Q: How can a nanobody grip a site that mixes greasy side chains with acidic ones, where covering the first risks stripping water from the second? The target is a DUF493 domain-containing protein from a Saprospiraceae bacterium.

Target sequence: MDSPNKDTSNFRKLLAEEISWPHVYMFKFIVPANLDKEAQIIELFPADSEVSFRSSRTGKYTSITIKSLMNTPDEVLDLYKKAAEIEGVTSL

Starting nanobody: EVQLVESGGGLVQAGGSLGLSCSASGLTSPAILSGWYRQAPGKQREFVARITKYGATGYADTVKGRFTISRDNAKNTVYLQMNSLKPEDTAVYYCSSVLPGFPEYWGQGTLVTVSS

The predicted pose of the binder on its target:
Amino acid sequence: MDSPNKDTSNFRKLLAEEISWPHVYMFKFIVPANLDKEAQIIELFPADSEVSFRSSRTGKYTSITIKSLMNTPDEVLDLYKKAAEIEGVTSL
Amino acid sequence: EVQLVESGGGLVQAGGSLGLSCSASGLTSPAILSGWYRQAPGKQREFVARITKYGATGYADTVKGRFTISRDNAKNTVYLQMNSLKPEDTAVYYCSSVLPGFPEYWGQGTLVTVSS
């Protein structure tokens, strides 16, 4: 999830210090269970990303897990920022 | 103009199998995501299955293990194989596809009736 300026700075620092780059980063999103929202998330990522889905118990939400090779912490932050612009999407 | 047309619906006895097809015309690129929804009489439309243009799939819990979604990109067709059918699977089944830069497209639906 994109955070307030202070939180983003801490997250970026954690990524740069705790992870060796490039890195296969695992993103997880909760979206409303409709194809338009799911497609908006999927389109943010490179074509060779590994995508998997899990429905919530009620079927109202979809959990999307995307594993994608990221070259830098900024690529991860940029993707979280773009995902946050999609209404109804929660980044985990 | 993009059009989605479902086919394969019909009457089938419980425990039986049925294959649905969704043919797409007017596509200039592969759909990002395609899927099936269903609507039983008096109920809200519910998700059944989806497939990405790269073949990753996902299913509603109520159909997992019984239904299989697949696609044939050469034919611009998405399939739903339904096995071990139950009376509660009775519904109008709709296919849907999301294309780059366009709103979600929907078919007109095909009726599946599963008798006891």
């Amino acid at each position: 999830m994109d955070s307030p300026n202070k939180d983003t700075s801490n997250f970026r620092k954690l990524l740069a210090e705790e992870i060796s780059w490039p890195h296969v980063y695992m993103f997880k999103f909760i979206v409303p269970a409709n194809l338009d929202k799911e497609a908006q998330i999927i389109e943010l990522f490179p074509a060779d990303s590994e995508v998997s889905f899990r429905s919530s118990r009620t079927g109202k939400y979809t959990s999307i897990t995307i594993k994608s090779l990221m070259n830098t912490p900024d690529e991860v932050l940029d993707l979280y920022k773009k995902a946050a612009e999609i209404e109804g999407v929660t980044s985990l | 103009e993009v059009q989605l047309v479902e086919s394969g619906g019909g009457l089938v006895q419980a425990g039986g199998s049925l294959g649905l097809s969704c043919s797409a015309s007017g596509l200039t690129s592969p759909a990002i995501l395609s899927g099936w929804y269903r609507q039983a009489p008096g109920k809200q439309r519910e998700f059944v299955a989806r497939i990405t243009k790269y073949g990753a799939t996902g299913y509603a819990d109520t159909v997992k293990g019984r239904f299989t979604i697949s696609r044939d990109n050469a034919k611009n067709t998405v399939y739903l194989q339904m096995n071990s059918l139950k009376p509660e699977d009775t519904a109008v089944y709709y296919c849907s596809s999301v294309l780059p830069g366009f709103p979600e497209y929907w078919g007109q639906g095909t009726l599946v009736t599963v008798s006891s």

A: It needs close nonpolar packing, plus polar partners for any charges it buries. The site spans a helix, nearby strands and connecting loops. All structures here are computed, as is every verdict on whether binding strengthens, weakens or holds. Numbering runs sequentially along each chain, without an antibody scheme. Swaps are always in the binder, and each design is compared with the reference, the best so far.

Q: What do I32H and L33Y do in CDR1? Ile32 rests on the target's Ala39 and Glu43, and Leu33 on its Leu35, Glu38, Ala39 and Ile42.

A: Predicted affinity falls sharply, and no reliable pose emerges. Two aliphatic side chains lying against the helix become more polar rings, which may not fit there.

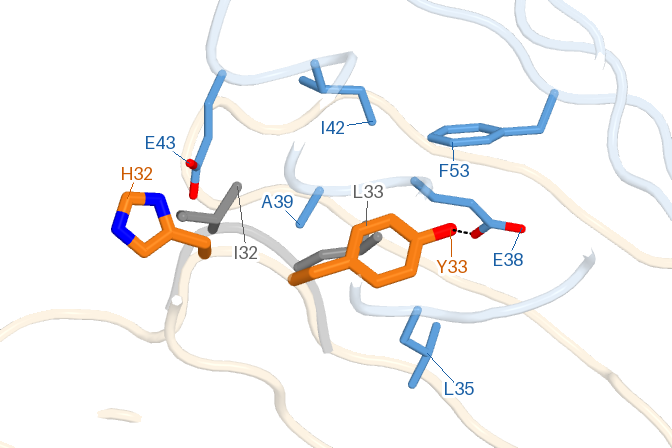
I32H and L33Y by target Leu35, Ala39, Ile42 and Glu43, with old side chains gray, new ones orange and target residues blue. Only one of the repeated predictions is pictured each time, with dashes for its possible hydrogen bonds; the discussion ignores those that don't recur across predictions.

Q: What about T52F with V98K? Thr52 in CDR2 touches target Phe53, and Val98 in CDR3 touches target Leu35 and Ala39.

A: The pair is predicted to be tolerated, with no clear gain, so the reference stays. Phe52 reaches the target's Ile42, Val51 and Phe53, while Lys98 keeps valine's contacts and forms a salt bridge with target Asp36. The cost of desolvating those charges may offset the added contacts.

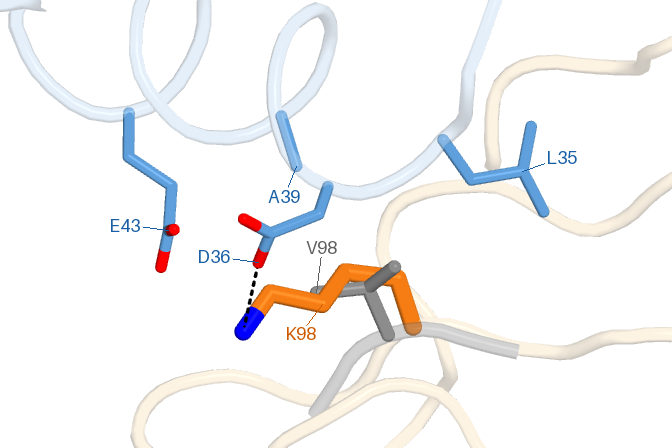
V98K beside target Leu35, Asp36 and Ala39.

Q: Suppose T52F comes with Y54W instead, replacing a tyrosine that lies against target Ala47?

A: That is predicted to be very damaging, and the binder's placement becomes uncertain. Since Phe52 is accommodated in the previous design, suspicion falls on the bulky tryptophan, or on the two rings together.

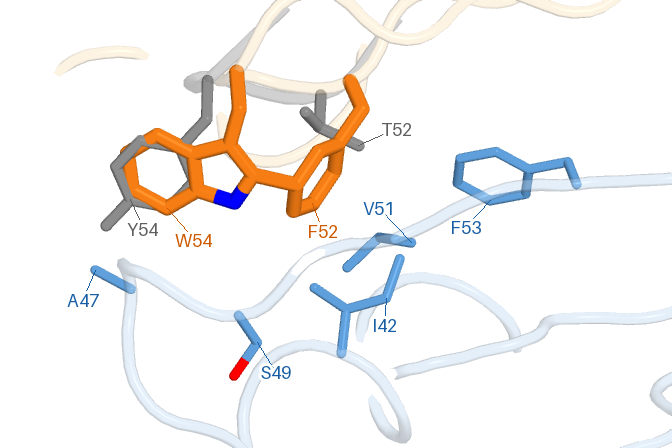
T52F and Y54W near target Ile42, Ala47, Val51 and Phe53.

Q: Arg50 in CDR2 lies against the target's Leu35 and Phe53, pairs with its Glu38 and hydrogen-bonds to its Thr62. Ser96 grazes target Leu35. How do R50T and S96T fare?

A: They are predicted to impair binding severely, leaving no trustworthy pose. Threonine lacks arginine's reach and charge, a plausible cause, though S96T may contribute.

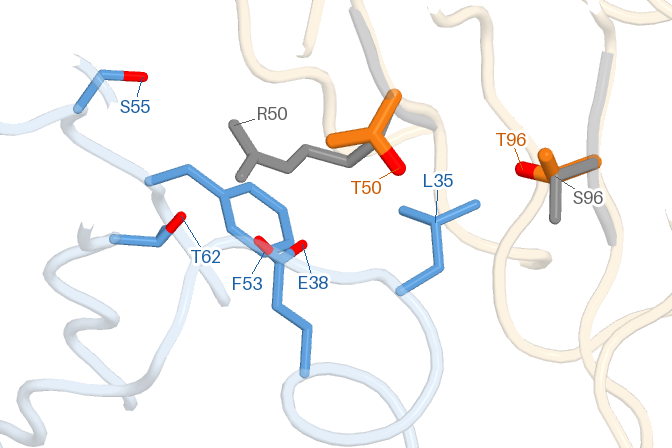
R50T and S96T laid onto the reference pose, by target Leu35, Glu38, Phe53 and Thr62.

Q: And R50V at that same arginine, with T57L, where threonine only brushes target Phe53?

A: Predicted affinity falls steeply, and the model cannot settle on a complex. Valine is greasy but offers target Glu38 no partner, so nonpolar character alone probably cannot replace arginine.

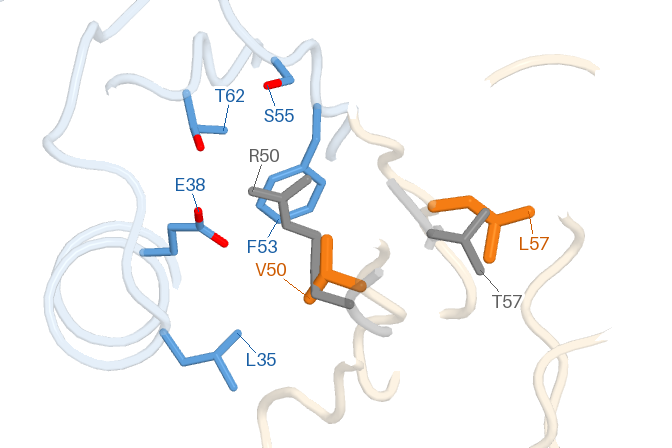
R50V and T57L near target Leu35, Glu38 and Phe53.

Q: What happens with Y54R and P100S? Tyr54 touches target Ala47, while Pro100 in CDR3 has no lasting contact.

A: Predicted affinity rises, and this design becomes the reference. Arg54 lies along the target's Ala47 and Asp48 and hydrogen-bonds to the Ala47 backbone, while Ser100 hydrogen-bonds to target Glu43. Both bring donors to an acidic surface, so either could be responsible.

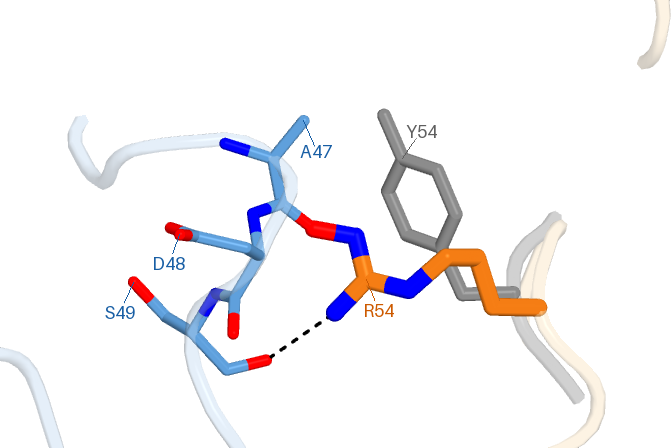
Y54R beside target Ala47, Asp48 and Ser49.

Q: From there, what of A56D and F102G? Ala56 touches target Val51, and Phe102 has no steady partner.

A: The pair is predicted to improve binding and is carried forward. Asp56 keeps the contact and adds a hydrogen bond to the Val51 backbone, perhaps satisfying an exposed strand edge, while Gly102 skims target Asp36. Binder Arg54 shifts its backbone bond from target Ala47 to Asp48, and framework Tyr37 loses one to target Leu35. Neither swap can be credited alone.

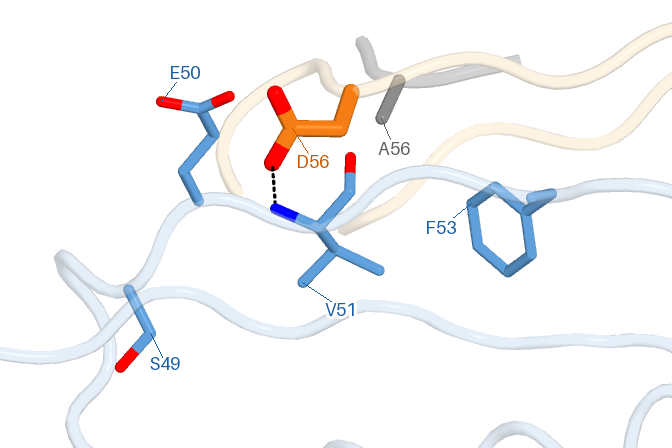
A56D beside target Ser49, Glu50, Val51 and Phe53.

Q: The binder's Gly35 and Ser96 each just reach the target's Leu35. What do G35L and S96L do?

A: They are predicted to be highly damaging, with no dependable pose. These small residues may leave room for the target's leucine, so enlarging them could crowd it out.

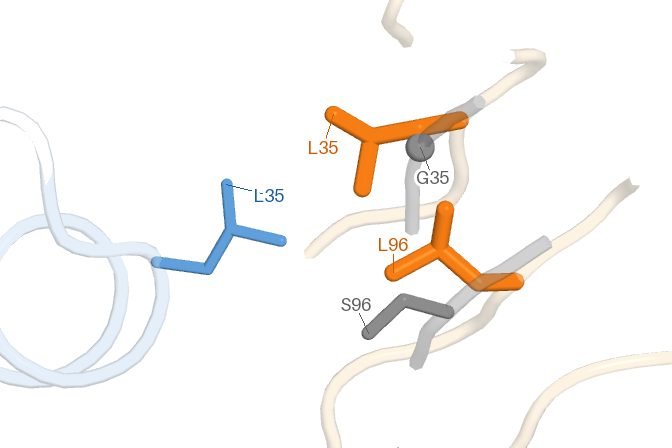
G35L and S96L around target Leu35.

Q: How about L33I and V98L? Both old residues touch target Leu35 and Ala39, and Leu33 also meets target Glu38 and Ile42.

A: Predicted affinity falls a long way, and the docking is unresolved. Both swaps stay aliphatic but move a branch point, so shape probably matters. Position 98 accepts lysine in an earlier design, which tentatively points toward L33I.

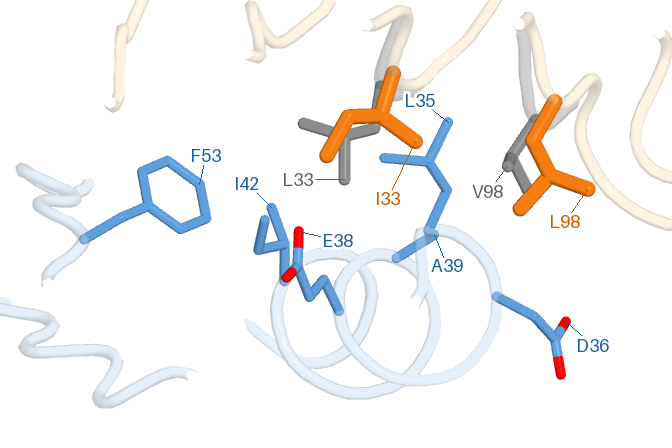
L33I and V98L by target Leu35, Glu38, Ala39 and Ile42.

Q: What comes of K53R and E104Q? Lys53 pairs with target Glu43 in the starting design but has no steady contact in the reference, and Glu104 grazes target Leu35 and Asp36.

A: This combination is predicted to be advantageous and becomes the reference. Arg53 settles against target Ala47, and Gln104 keeps the same light contacts. Binder Ile32 gains target Ile42 and binder Tyr37 regains its hydrogen bond, though Arg54 loses one to target Ser49. Added packing may help, as may removing a negative charge near Asp36.

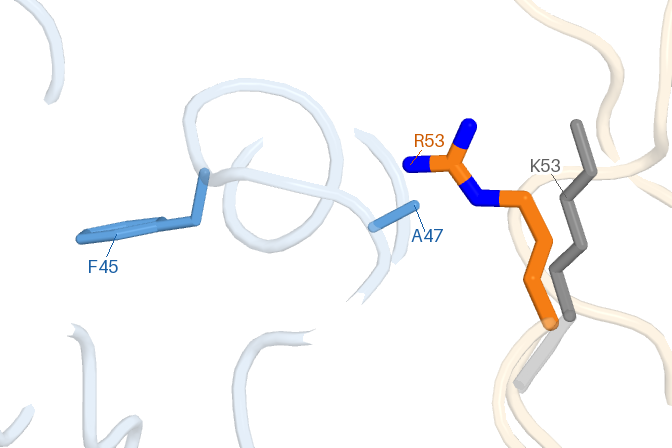
K53R near target Phe45 and Ala47.

Q: Arg54 now runs along the target's Asp48, Ser49 and Glu50, bonding to the Asp48 backbone, and Thr57 brushes target Phe53. What about R54L with T57E?

A: Together they are predicted to impair binding greatly. Leu54 touches only Asp48, Glu57 stays marginal, and binder Arg53 leaves target Ala47. Losing a cation while adding an anion probably suits this acidic stretch poorly.

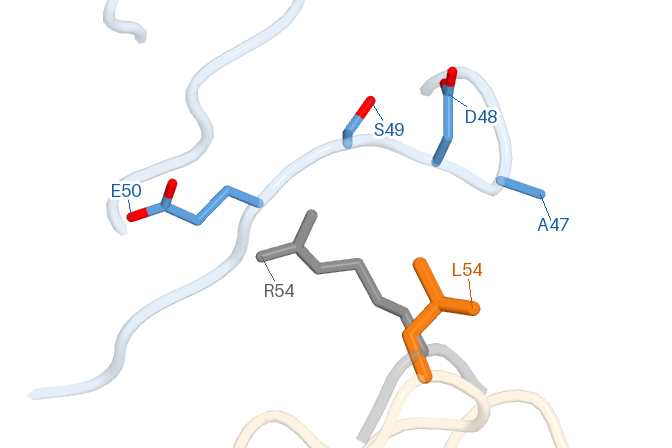
R54L beside target Asp48, Ser49 and Glu50.

Q: And R54T at that position, with I32R, where isoleucine covers target Ala39, Ile42 and Glu43?

A: Here predicted affinity falls heavily. Arg32 retains only Glu43, Thr54 scarcely reaches target Ala47, and binder Asp56 loses its hydrogen bond. Moving the positive charge to position 32 apparently cannot repay the lost contacts on helix and loop.

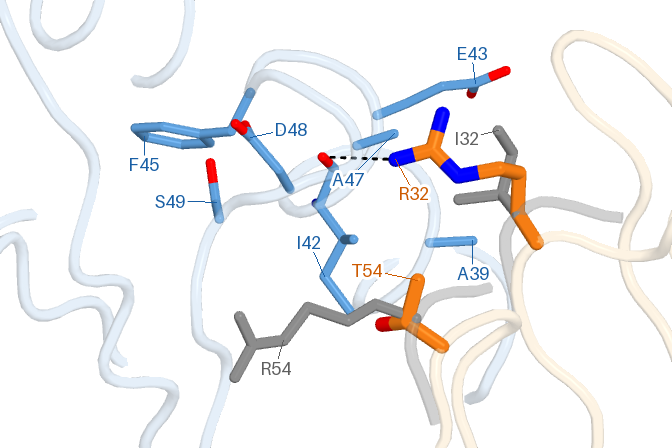
I32R and R54T near target Ala39, Ile42, Glu43, Ala47 and Asp48.

Q: What do L33F and T52S give? Leu33 sits on the target helix, and Thr52 touches target Val51 and Phe53.

A: The design is predicted to be strongly damaging and yields no convincing complex. Phenylalanine may be the wrong shape for leucine's place, while serine gives up a methyl group that could pack against the strand.

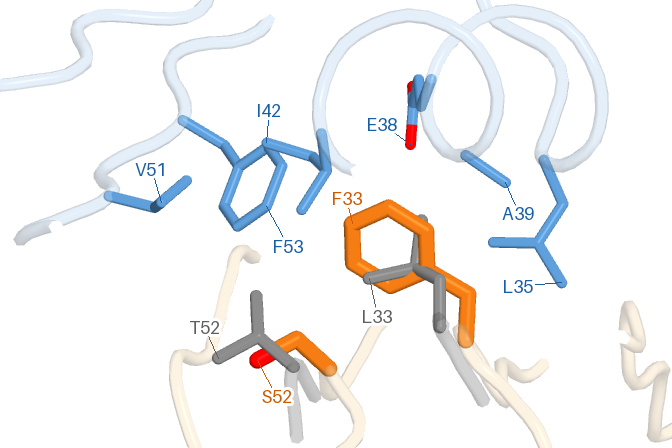
L33F and T52S by target Leu35, Ile42, Val51 and Phe53.

Q: Take L33R at that helix contact, with G101F. The backbone of Gly101 hydrogen-bonds to target Glu43.

A: Predicted affinity falls drastically, with the pose left in doubt. Arginine would put a charge among nonpolar neighbors, and phenylalanine may disturb a CDR3 conformation that relies on glycine.

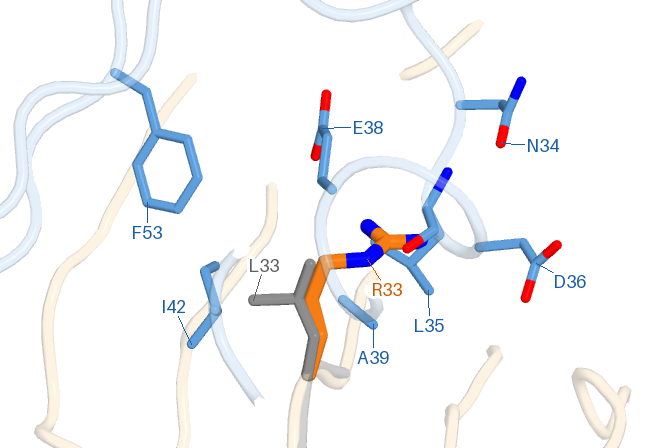
L33R laid onto the reference pose, by target Leu35, Glu38, Ala39 and Ile42.

Q: How do R54N and D56V compare? The old residues bond to the backbone of target Asp48 and Val51, respectively.

A: They are predicted to impair binding substantially. Asn54 bonds to the backbone of target Ala47 instead, and Val56 moves onto target Phe53. Binder Ile32, Thr52 and Arg53 all shed contacts, although Tyr59 gains a backbone bond to target Ser55. Asparagine probably lacks the reach and charge for this loop, and valine's side chain cannot hydrogen-bond.

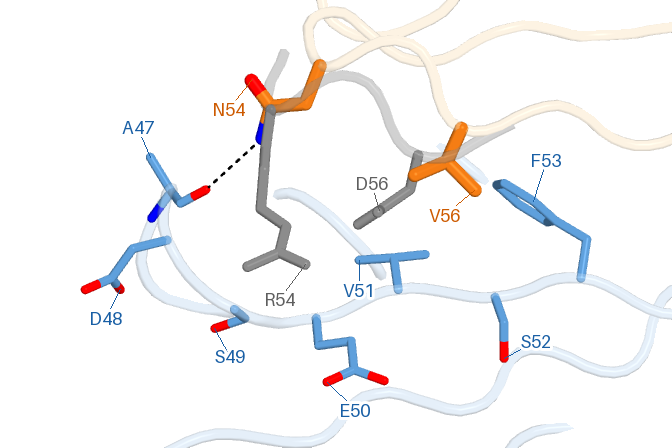
R54N and D56V near target Ala47, Asp48, Val51 and Phe53.

Q: What about R50N and S100N? Arg50 pairs with target Glu38 and touches target Leu35 and Phe53, while Ser100 bonds to target Glu43.

A: Predicted affinity falls by a wide margin. Asn50 hydrogen-bonds to Glu38 and still touches Phe53, but the salt bridge and Leu35 contact disappear, and Asn100 hardly meets Glu43. A neutral hydrogen bond seems a poor substitute for arginine's charge and length.

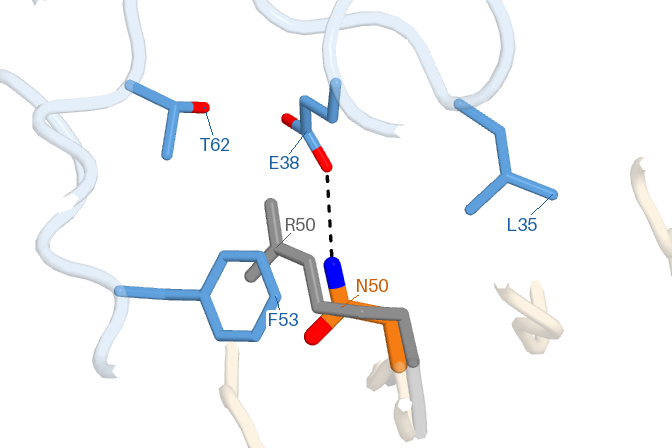
R50N by target Leu35, Glu38 and Phe53.

Q: And S100T at the serine bonding to Glu43, together with S97V, where serine lightly touches target Leu35?

A: These swaps are predicted to be tolerated, leaving the reference in place. Val97 remains peripheral, Thr100 drops the hydrogen bond, and binder Arg54 loses its bond to target Asp48. Neither bond appears essential, though the contacts do not explain why the losses cost so little.

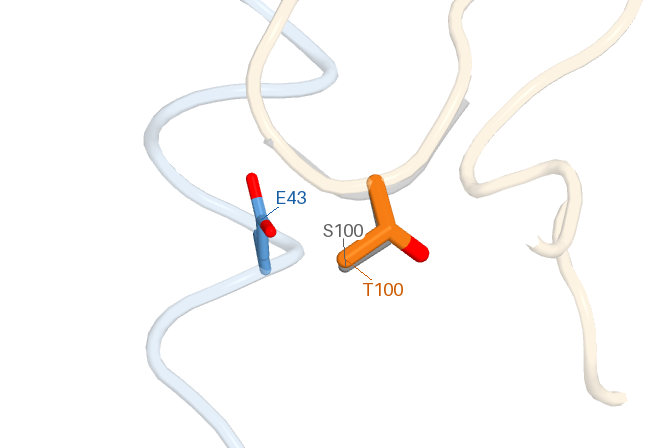
S100T beside target Glu43.

Q: What of G58F and G101I? Gly58 skims target Phe53, and Gly101 bonds through its backbone to target Glu43.

A: The pair is predicted to be severely damaging, and no credible pose is found. Either glycine may provide clearance or backbone angles that a bulky residue cannot.

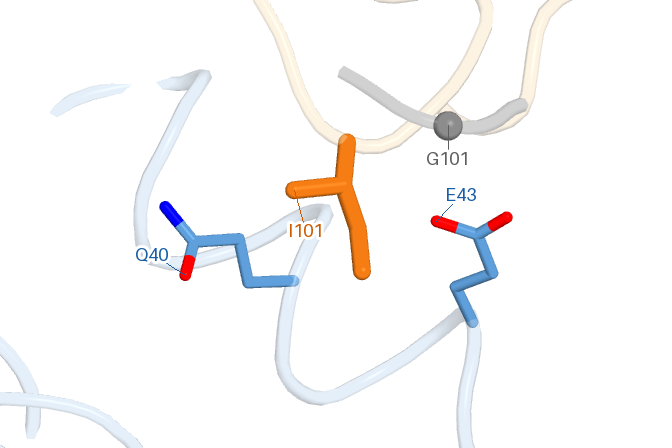
G101I near target Gln40 and Glu43.

Q: Which design is best overall?

A: The one carrying K53R, Y54R, A56D, P100S, F102G and E104Q. Its interface is modelled confidently, and its predicted affinity is far above that of the start.

Final nanobody: EVQLVESGGGLVQAGGSLGLSCSASGLTSPAILSGWYRQAPGKQREFVARITRRGDTGYADTVKGRFTISRDNAKNTVYLQMNSLKPEDTAVYYCSSVLSGGPQYWGQGTLVTVSS

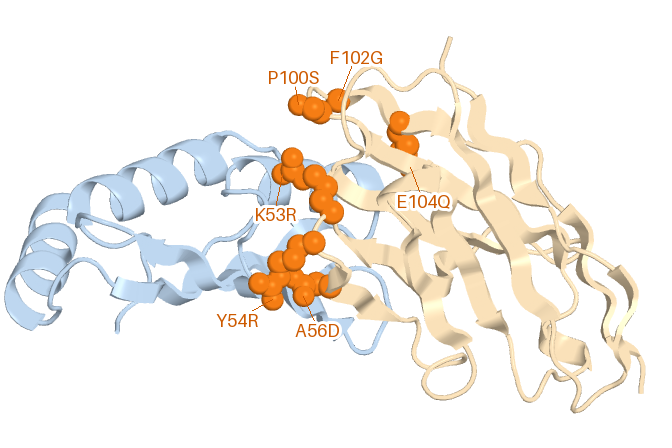
The final complex, with the target pale blue, the binder pale orange and side chains that differ from the start as orange spheres.

Q: So what does this target want from a binder?

A: The predictions favor aliphatic packing on the target helix around Leu35, Ala39 and Ile42, supplied by binder Ile32, Leu33 and Val98, with Tyr37 bonding to the backbone. Binder Arg50 joins nonpolar contact with a salt bridge to target Glu38. Along the target's loop and strand from Ala47 to Val51, they favor arginines at binder positions 53 and 54 and a hydrogen-bond acceptor such as Asp56. Binder Ser100 and Gly101 meet target Glu43, though threonine also serves at 100.

Because the swaps come in pairs, blame at any one position is an inference. Still, the predictions argue against reshaping binder Leu33, putting polar residues at 32, shortening and neutralizing Arg50 or Arg54, and adding bulk at the small positions 35, 58, 96 and 101.